Tuning an antibody Fv against a DUF6950 family protein

The starting design is an antibody Fv modelled against a DUF6950 family protein from Sedimenticola selenatireducens. All structures and binding changes here are computed, and none is confirmed by measurement.

Target sequence: MMRLDGWEKRLMELLQAAHDRPFEWGNHDCALFAAAGVLAITGNDVAADVRGHYSSAKGALKVLKTLGMADLESATTHLLGNPVDTRLAGRGDVVLVETANGPTLAICAGIYAFAPGEKGSIAMARHAWRNAWKVG

Starting Fv: VH: QVQLVQSGAEVKKPGSSVKVSCKASGYTFTISKIHWVRQAPGQGLEWIGYIYPLLDSIEYNQKFKDKATITADESTNTAYMELSSLRSEDTAVYYCARSRSGRYYWGQGTLVTVSS VL: DIQMTQSPSTLSASVGDRVTITCSASSSILLVHWYQQKPGKAPKLLIYTTPKLQSGVPARFSGSGSGTEFTLTISSLQPDDFATYYCHQSWNPHQTFGQGTKVEVK

A model of the two together, with the target as the first chain:
């Protein structure tokens, strides 16, 4: 998939709109937010067939299992290709971040990557990134 | 290549039922939703519902919840929509559509005419 | 459910005109799709995920917008473009279409 003309503005608008939007399974969670980033940058809605089809962590895992994916890393690799070194992640790329609550997908915005949190977006610094996928 | 072939036109009397078929080919049937959309004469497109075999999920527009029943037969790659208690207002072209990434690939449509 | 409201309902235009059709969503969404329909035929996908042109669609068609306001533009109307146009939201499982915009010869 290729990046759209004006992807930089689309990414900025997505990140701004998400700033105060709280986490919600099946509508605004780490996987769906990363997929919204891919959509904004490339015009491919990779989550179209799963959005709204679960409402809990258990439901999300069941959907992944039904799709034949072991985990978020496997699903992301299936959709975006093989991961790269996190030092190669740039704006709009997807990263996997280790957190106290387990691995979390995020959108790279440069120095930080962002994911949905309870009260809005959470910024996560590069040293916490474990994997990266190029978008486009 | 994706194809959706619908059953032929039907003429029905008020109070009866009709079952429209939609046979899919050119893709793995279970991984995509099949939607049903109606278009009354001279009117716009109106979403009825979908069946999503992969996730065992069926959803309806609330307007059609007591009118339409959507099913699928995975052994024949065929989706069905049954309309009950037909009225003249149910006269329309009924489309099935496969969705992939939210984009619809439409069947040719089935005209259902309800008249005395 | 997310309601989609198109304007105008009918548009009279001449070949060569710039045509703009608007679709408003009742709540914020990231994308819409646009379909063209001619009498007696199934709808045809023109634009998906707001700005992307479907394969084989002329470059005079473009889409834009985000949030609650989306537009379809035909930069220079051609004879083949007289048709009815629908916006479609597929953002959540419950799908909705705009009521349609008929583009007819002036």
């Amino acid at each position: 998939m290729m990046r759209l003309d004006g992807w930089e503005k689309r990414l900025m608008e997505l990140l701004q709109a998400a700033h105060d939007r709280p986490f919600e399974w099946g509508n605004h969670d780490c996987a769906l937010f990363a997929a919204a980033g891919v959509l904004a940058i490339t015009g491919n809605d990779v989550a179209a067939d799963v959005r709204g089809h679960y409402s809990s962590a258990k439901g999300a895992l069941k959907v992944l299992k039904t799709l034949g994916m072991a985990d978020l890393e496997s699903a992301t690799t299936h959709l975006l290709g093989n991961p790269v070194d996190t030092r190669l992640a740039g704006r709009g790329d997807v990263v996997l971040v280790e957190t106290a609550n387990g691995p979390t997908l995020a959108i790279c915005a440069g120095i930080y990557a962002f994911a949905p949190g309870e009260k809005g977006s959470i910024a996560m610094a590069r040293h916490a990134w474990r994997n990266a996928w190029k978008v486009g | 290549q994706v194809q959706l072939v619908q059953s032929g036109a039907e003429v029905k009397k008020p109070g009866s039922s009709v079952k429209v078929s939609c046979k899919a080919s050119g893709y793995t049937f279970t991984i995509s939703k099949i939607h049903w959309v109606r278009q009354a004469p001279g009117q716009g497109l109106e979403w009825i519902g979908y069946i999503y075999p992969l996730l065992d999920s069926i959803e309806y527009n609330q307007k059609f919840k007591d009118k339409a029943t959507i099913t699928a037969d995975e052994s024949t790659n065929t989706a069905y929509m049954e309309l009950s208690s037909l009225r003249s207002e149910d006269t329309a072209v009924y489309y099935c559509a496969r969705s992939r990434s939210g984009r619809y690939y439409w069947g040719q449509g089935t005209l259902v005419t309800v008249s005395s | 459910d997310i309601q989609m409201t198109q304007s105008p309902s009918t548009l009279s235009a001449s070949v060569g005109d710039r045509v703009t059709i608007t679709c408003s969503a009742s709540s914020s969404i990231l994308l819409v799709h646009w379909y063209q329909q001619k009498p007696g035929k199934a709808p045809k996908l023109l634009i998906y995920t707001t700005p992307k042109l479907q394969s084989g669609v002329p470059a005079r068609f473009s889409g834009s917008g985000s949030g609650t306001e989306f537009t379809l533009t035909i930069s220079s109307l051609q004879p083949d473009d007289f048709a009815t146009y629908y916006c479609h939201q597929s953002w959540n499982p419950h799908q909705t279409f705009g009521q349609g915009t008929k583009v007819e010869v002036k």

H: and L: mark the heavy and light chains, and unprefixed residues belong to the target. Numbering is sequential along each chain.

The heavy chain gathers around the target's loop residue His53. H:Lys33 hydrogen-bonds to it, while H:Tyr50, H:Tyr52 and H:Leu55 lie against it. H:Tyr52 also bonds to the Asp49 backbone, and H:Leu54 and H:Leu55 cover Thr66 on a helix.

The light chain surrounds another helical residue, Leu39, with L:Leu30, L:Leu31, L:Thr49 and L:Trp91. Hydrogen bonds link L:Thr49 to Gly43, L:Lys52 to Thr42 and L:Trp91 to Arg51, while L:Pro93 rests on Gly52 and His53.

Round 1. For the H:Arg100Lys and L:Pro93Lys variant, predicted affinity holds steady. Neither residue at H:100, in CDR-H3, makes lasting contact with the target. In CDR-L3, the lysine keeps proline's contacts with Gly52 and His53 and adds a hydrogen bond to the Gly52 backbone. That bond may only repay the cost of ordering a flexible side chain. The starting design stays.

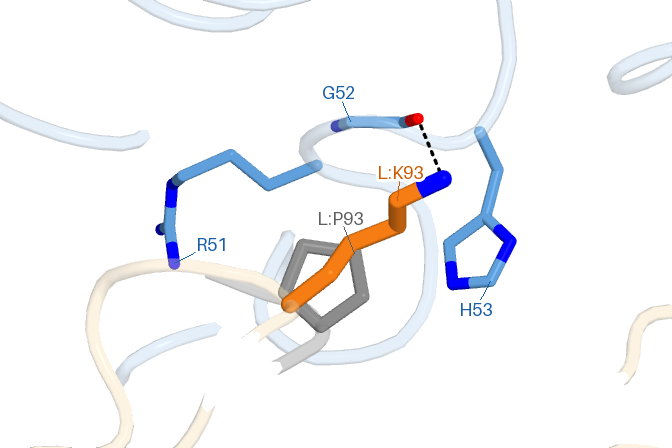
L:Pro93Lys beside Arg51, Gly52 and His53, with the old side chain gray, the new one orange and target residues blue. These views use one predicted model apiece and draw its polar contacts as dashes; the text goes by what most predictions agree on, which may be fewer bonds.

Round 2. With L:Leu31Phe and L:Pro51Trp, the binder is expected to bind less avidly. Phenylalanine in CDR-L1 meets Leu39 and Asp45, just as leucine does. In CDR-L2, proline only grazes Leu4 and Arg10, whereas tryptophan lies against Arg10 and Ala40. The added bulk may fit awkwardly, but the contacts show no clear cause. Both mutations are dropped.

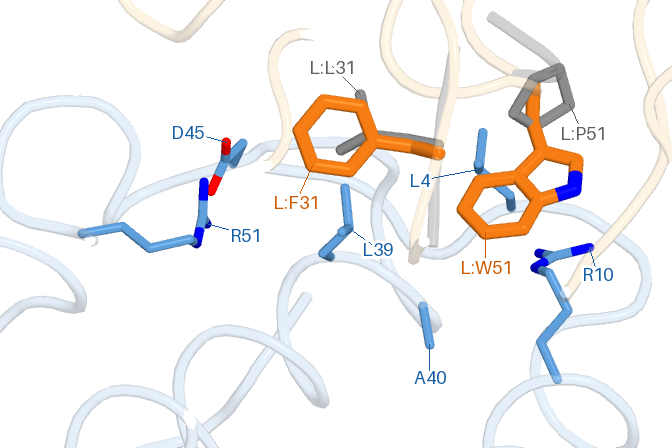
L:Pro51Trp and L:Leu31Phe among Leu4, Arg10, Leu39, Ala40 and Asp45.

Round 3. The status of H:Tyr52Arg with L:Pro93Thr is a sharp fall in predicted affinity, and the Fv can no longer be placed reliably. The CDR-H2 tyrosine offers a flat ring to Asp49 and His53, plus a backbone-directed hydrogen bond. Arginine could in principle pair with Asp49, but probably cannot reproduce that fit. The loss of proline's rigidity beside Gly52 may also contribute. Neither is kept.

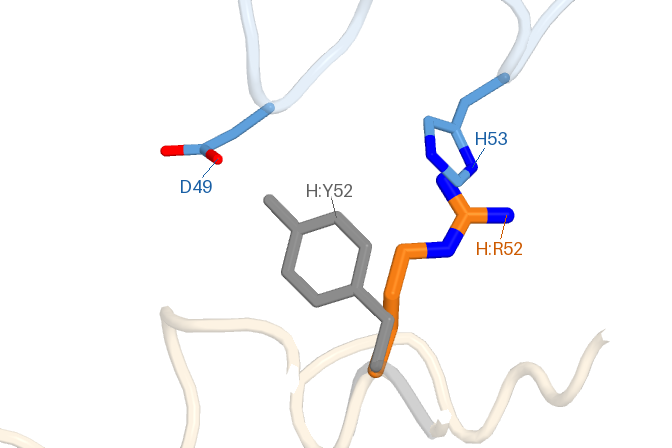
H:Tyr52Arg near Asp49 and His53, with the variant laid onto the earlier design's pose.

Round 4. For the H:Arg100Lys and L:Leu31Ile variant, computed affinity improves. H:100 still has no stable contact. Isoleucine keeps Leu39 but leaves Asp45, a charged and unpromising partner for a hydrocarbon side chain. Elsewhere, L:Ser66 gains a hydrogen bond to Glu13. Round 1 hints that the lysine does little, although neither mutation is tested alone. This becomes the best design so far.

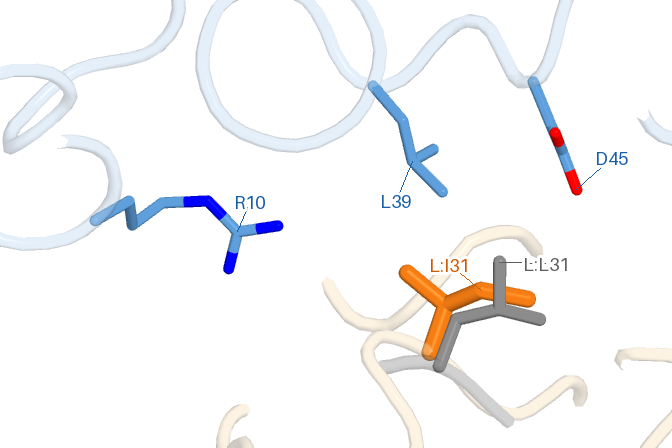
L:Leu31Ile with Arg10, Leu39 and Asp45.

Round 5. With H:Tyr52Trp and L:Leu30Trp, the binder is predicted to bind far less avidly, and no trustworthy binding mode emerges. Tryptophan at H:52 lacks the hydroxyl that tyrosine can offer the Asp49 backbone. At L:30, it replaces a leucine nestled against Leu14, Ala36 and Leu39, where a double ring may not fit. Either could be responsible, and both are discarded.

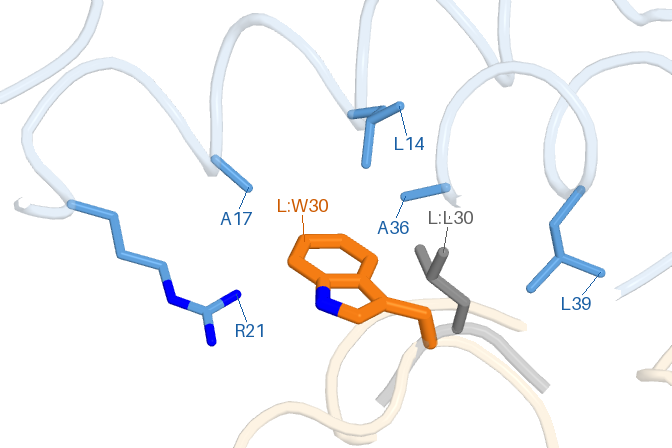
L:Leu30Trp near Leu14, Ala17, Arg21, Ala36 and Leu39.

Round 6. H:Lys100Asn with H:Ser101Val leaves predicted affinity below the best design so far. Asparagine, like lysine, finds no regular partner. The CDR-H3 serine skims Asp45, Ala48 and Asp49, while valine presses against Asp45. Covering a carboxylate with a nonpolar group could cost it hydration, and removing a positive charge near these aspartates might hurt too. The pair is rejected.

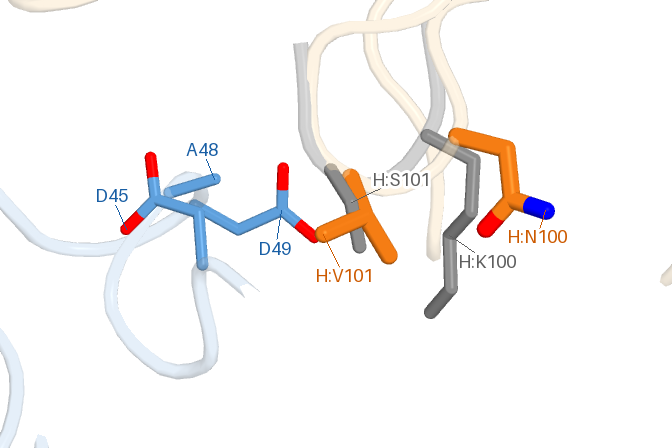
H:Ser101Val and H:Lys100Asn with Asp45, Ala48 and Asp49.

Round 7. For the H:Leu54Glu and H:Leu55Lys variant, modelled affinity declines steeply, and the docking position becomes uncertain. Both CDR-H2 leucines cover Thr66, and H:Leu55 also reaches His53. Charged side chains are costly to take out of water, so they are probably poor substitutes on this patch. The leucines stay.

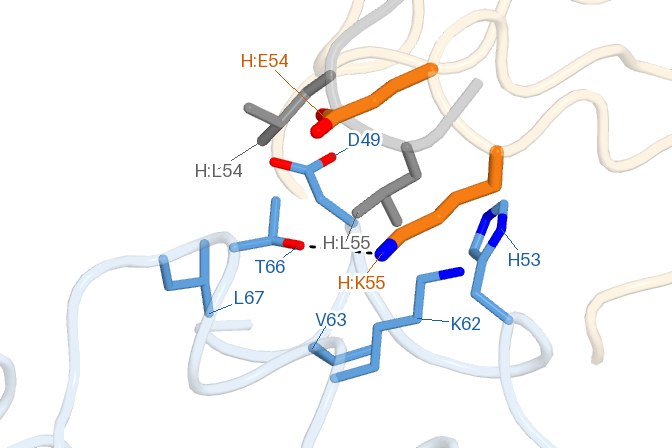
H:Leu54Glu and H:Leu55Lys around His53, Lys62, Val63, Thr66 and Leu67.

Round 8. With H:Lys33Glu and H:Lys100Arg, much weaker binding is expected, and the model settles on no dependable pose. Arginine at H:100 merely restores the starting residue, so suspicion falls mainly on CDR-H1. There, lysine both touches His53 and hydrogen-bonds to it. Glutamate is shorter and brings negative charge toward a loop that already carries Asp49. Neither mutation is carried forward.

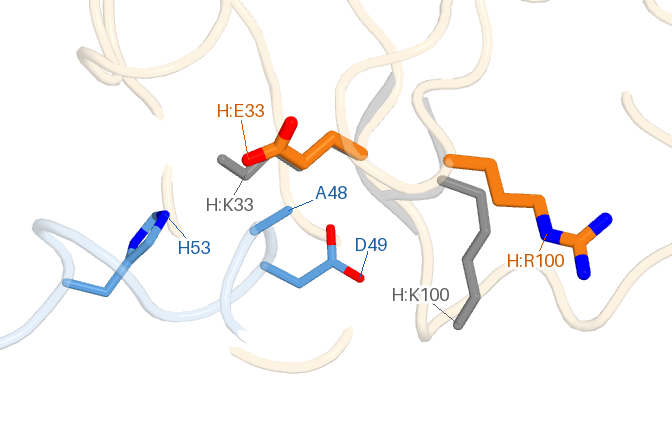
H:Lys33Glu and H:Lys100Arg with Ala48, Asp49 and His53, the variant laid onto the earlier design's pose.

Round 9. The verdict on H:Leu54Asn with H:Lys100Asn is greatly diminished predicted affinity. Leucine's solid contact with Thr66 gives way to asparagine's faint brush with Thr66 and Leu67, while H:100 stays disengaged. Together with round 7, this suggests that H:54 needs a hydrophobic side chain. However, H:Lys100Asn also appears in round 6 and may share the blame. Both are dropped.

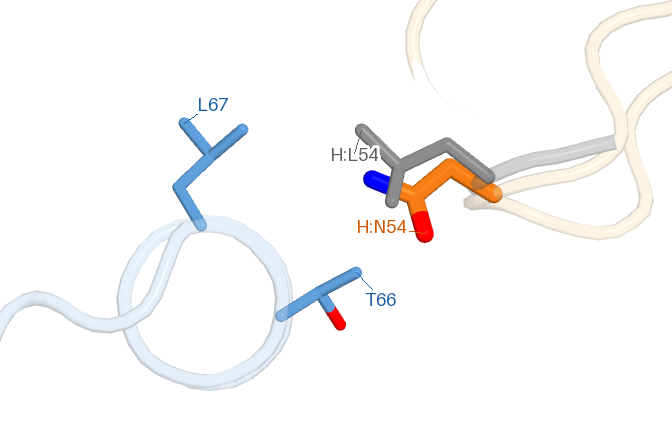
H:Leu54Asn beside Thr66 and Leu67.

Round 10. For the L:Ile31Ala and L:Asn92Ser variant, predicted affinity is about unchanged. Alanine hardly reaches Leu39, and serine in CDR-L3 gives up asparagine's marginal contacts with Asn27 and Arg51. Unless the effects cancel, neither original side chain contributes much, which also argues against crediting round 4 to isoleucine's packing. The best design so far stands.

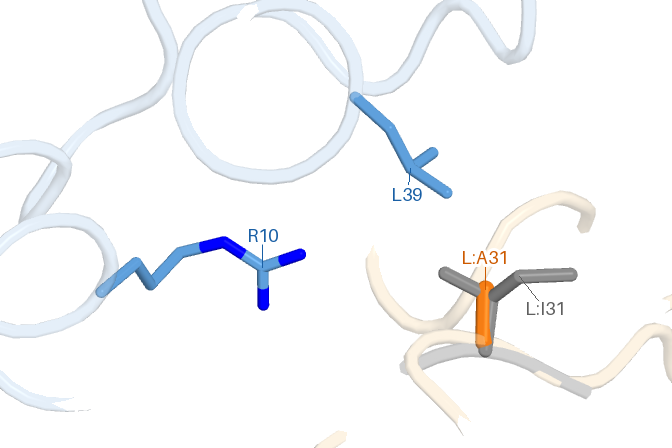
L:Ile31Ala with Arg10 and Leu39.

Round 11. With H:Leu55Tyr and L:Pro93Leu, the binder is predicted to hold the target much less tightly. Tyrosine keeps His53 and Thr66 and adds Val63, while leucine touches His53 as well as proline's partner Gly52. But L:Leu30 loses Leu14, and L:Trp91 loses both Leu39 and its backbone hydrogen bond to Arg51. The larger side chains seem to gain local contact by unseating the light chain. Neither is kept.

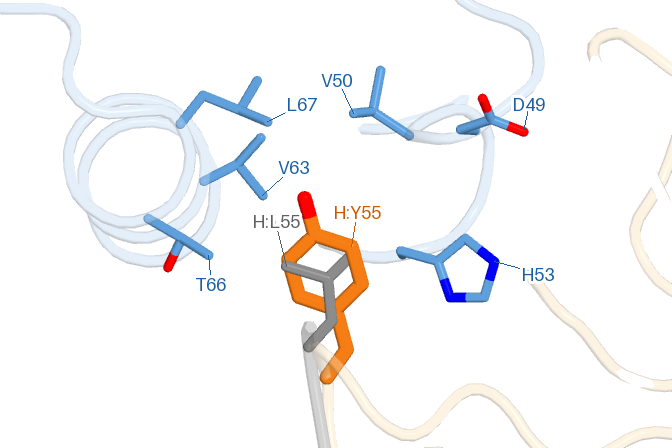
H:Leu55Tyr among His53, Val63, Thr66 and Leu67.

Round 12. H:Ser101Asn with L:Leu30Gln lifts computed affinity above the best design so far. Asparagine skims Asp45, Ala48 and Asp49 much as serine does. Glutamine gives up Leu14 but still lies along Ala36 and Leu39, and its amide hydrogen-bonds to the Ala36 backbone. That combination plausibly explains the gain, though it is not isolated. L:Pro51 loosens from Leu4 and the L:Ser66 bond to Glu13 disappears, so neither looks essential. Both mutations are carried forward.

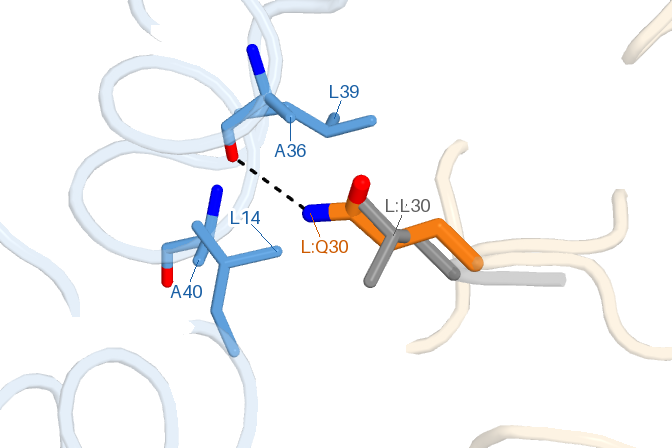
L:Leu30Gln against Leu14, Ala36, Leu39 and Ala40.

Round 13. For the H:Pro53Leu and L:Asn92Tyr variant, predicted affinity rises. Neither proline nor leucine at H:53 engages the target, and tyrosine only grazes Asn27, where asparagine by now has no stable contact. The contacts do not explain this result. One possibility is that replacing proline lets CDR-H2 settle more comfortably. This is the new best design so far.

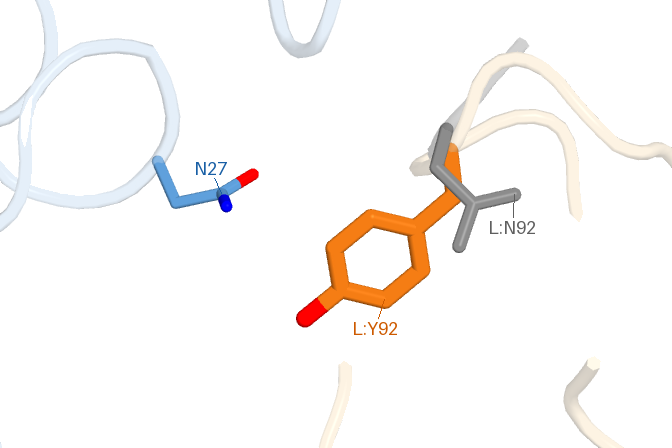
L:Asn92Tyr near Asn27.

Round 14. With L:Trp91Tyr and L:His94Pro, the binder is expected to bind far less avidly. Tryptophan spans Leu39 and Arg51, but the smaller tyrosine keeps only its contact with Arg51, without the backbone hydrogen bond. L:94 stays off the target, yet neighbouring L:Pro93 loses Gly52, suggesting that consecutive prolines reshape CDR-L3. Both are discarded.

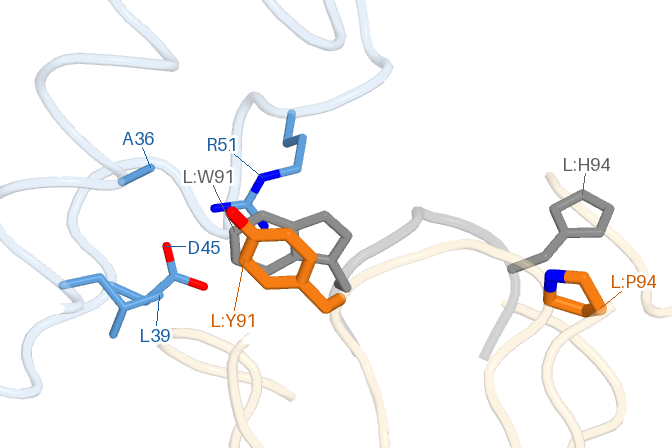
L:Trp91Tyr and L:His94Pro with Ala36, Leu39, Asp45 and Arg51.

Round 15. The status of L:Pro51Ser with L:Trp91Tyr is diminished predicted affinity. Serine loses proline's slight touch on Leu4. This time tyrosine preserves the backbone bond to Arg51, and L:Tyr92 gains contact with that arginine, which may explain the milder drop. Still, L:Tyr91 again misses Leu39, and L:Thr49 loses it too. Both tyrosine variants thus point to the value of tryptophan's reach. The pair is rejected.

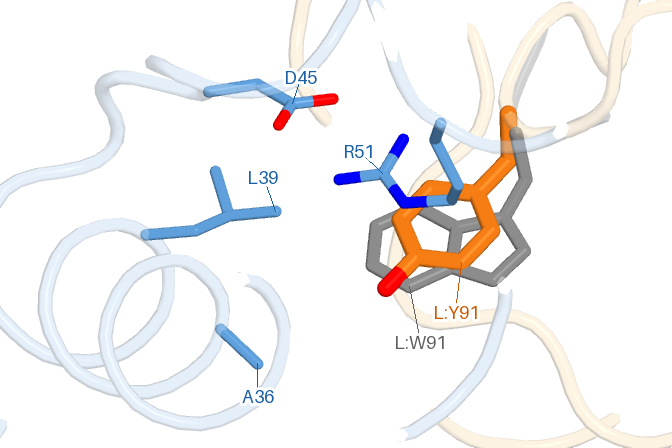
L:Trp91Tyr with Ala36, Leu39, Asp45 and Arg51.

The best design overall comes from round 13 and carries H:Pro53Leu, H:Arg100Lys, H:Ser101Asn, L:Leu30Gln, L:Leu31Ile and L:Asn92Tyr. It is predicted to bind far better than the start, with a confidently modelled interface.

Final Fv: VH: QVQLVQSGAEVKKPGSSVKVSCKASGYTFTISKIHWVRQAPGQGLEWIGYIYLLLDSIEYNQKFKDKATITADESTNTAYMELSSLRSEDTAVYYCARSKNGRYYWGQGTLVTVSS VL: DIQMTQSPSTLSASVGDRVTITCSASSSIQIVHWYQQKPGKAPKLLIYTTPKLQSGVPARFSGSGSGTEFTLTISSLQPDDFATYYCHQSWYPHQTFGQGTKVEVK

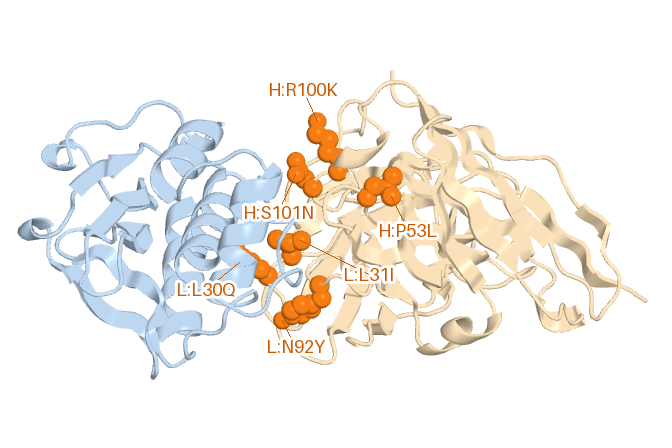
The whole final complex, with the target pale blue, the binder pale orange and side chains that differ from the start as orange spheres.

So what does this target want? Around His53 and Thr66, the predictions favor lysine at H:33, tyrosine at H:52 and hydrophobic leucines at H:54 and H:55, alongside the untested H:Tyr50. Around Leu39, they favor tryptophan at L:91 to bridge to Arg51, and glutamine at L:30 to combine packing with a bond to the Ala36 backbone. L:Thr49 and L:Lys52, also untested, hold the Gly43 loop. A modest side chain seems sufficient at L:31, and a polar one looks preferable at H:101, beside the aspartates.

The predictions argue against reversing the charge at H:33, replacing H:Tyr52, making the leucine pair polar or shrinking L:Trp91. They also discourage extra bulk at L:30, L:51 and H:55, where more surface does not bring better modelled binding. Because the mutations come in pairs, each single-position preference remains an inference.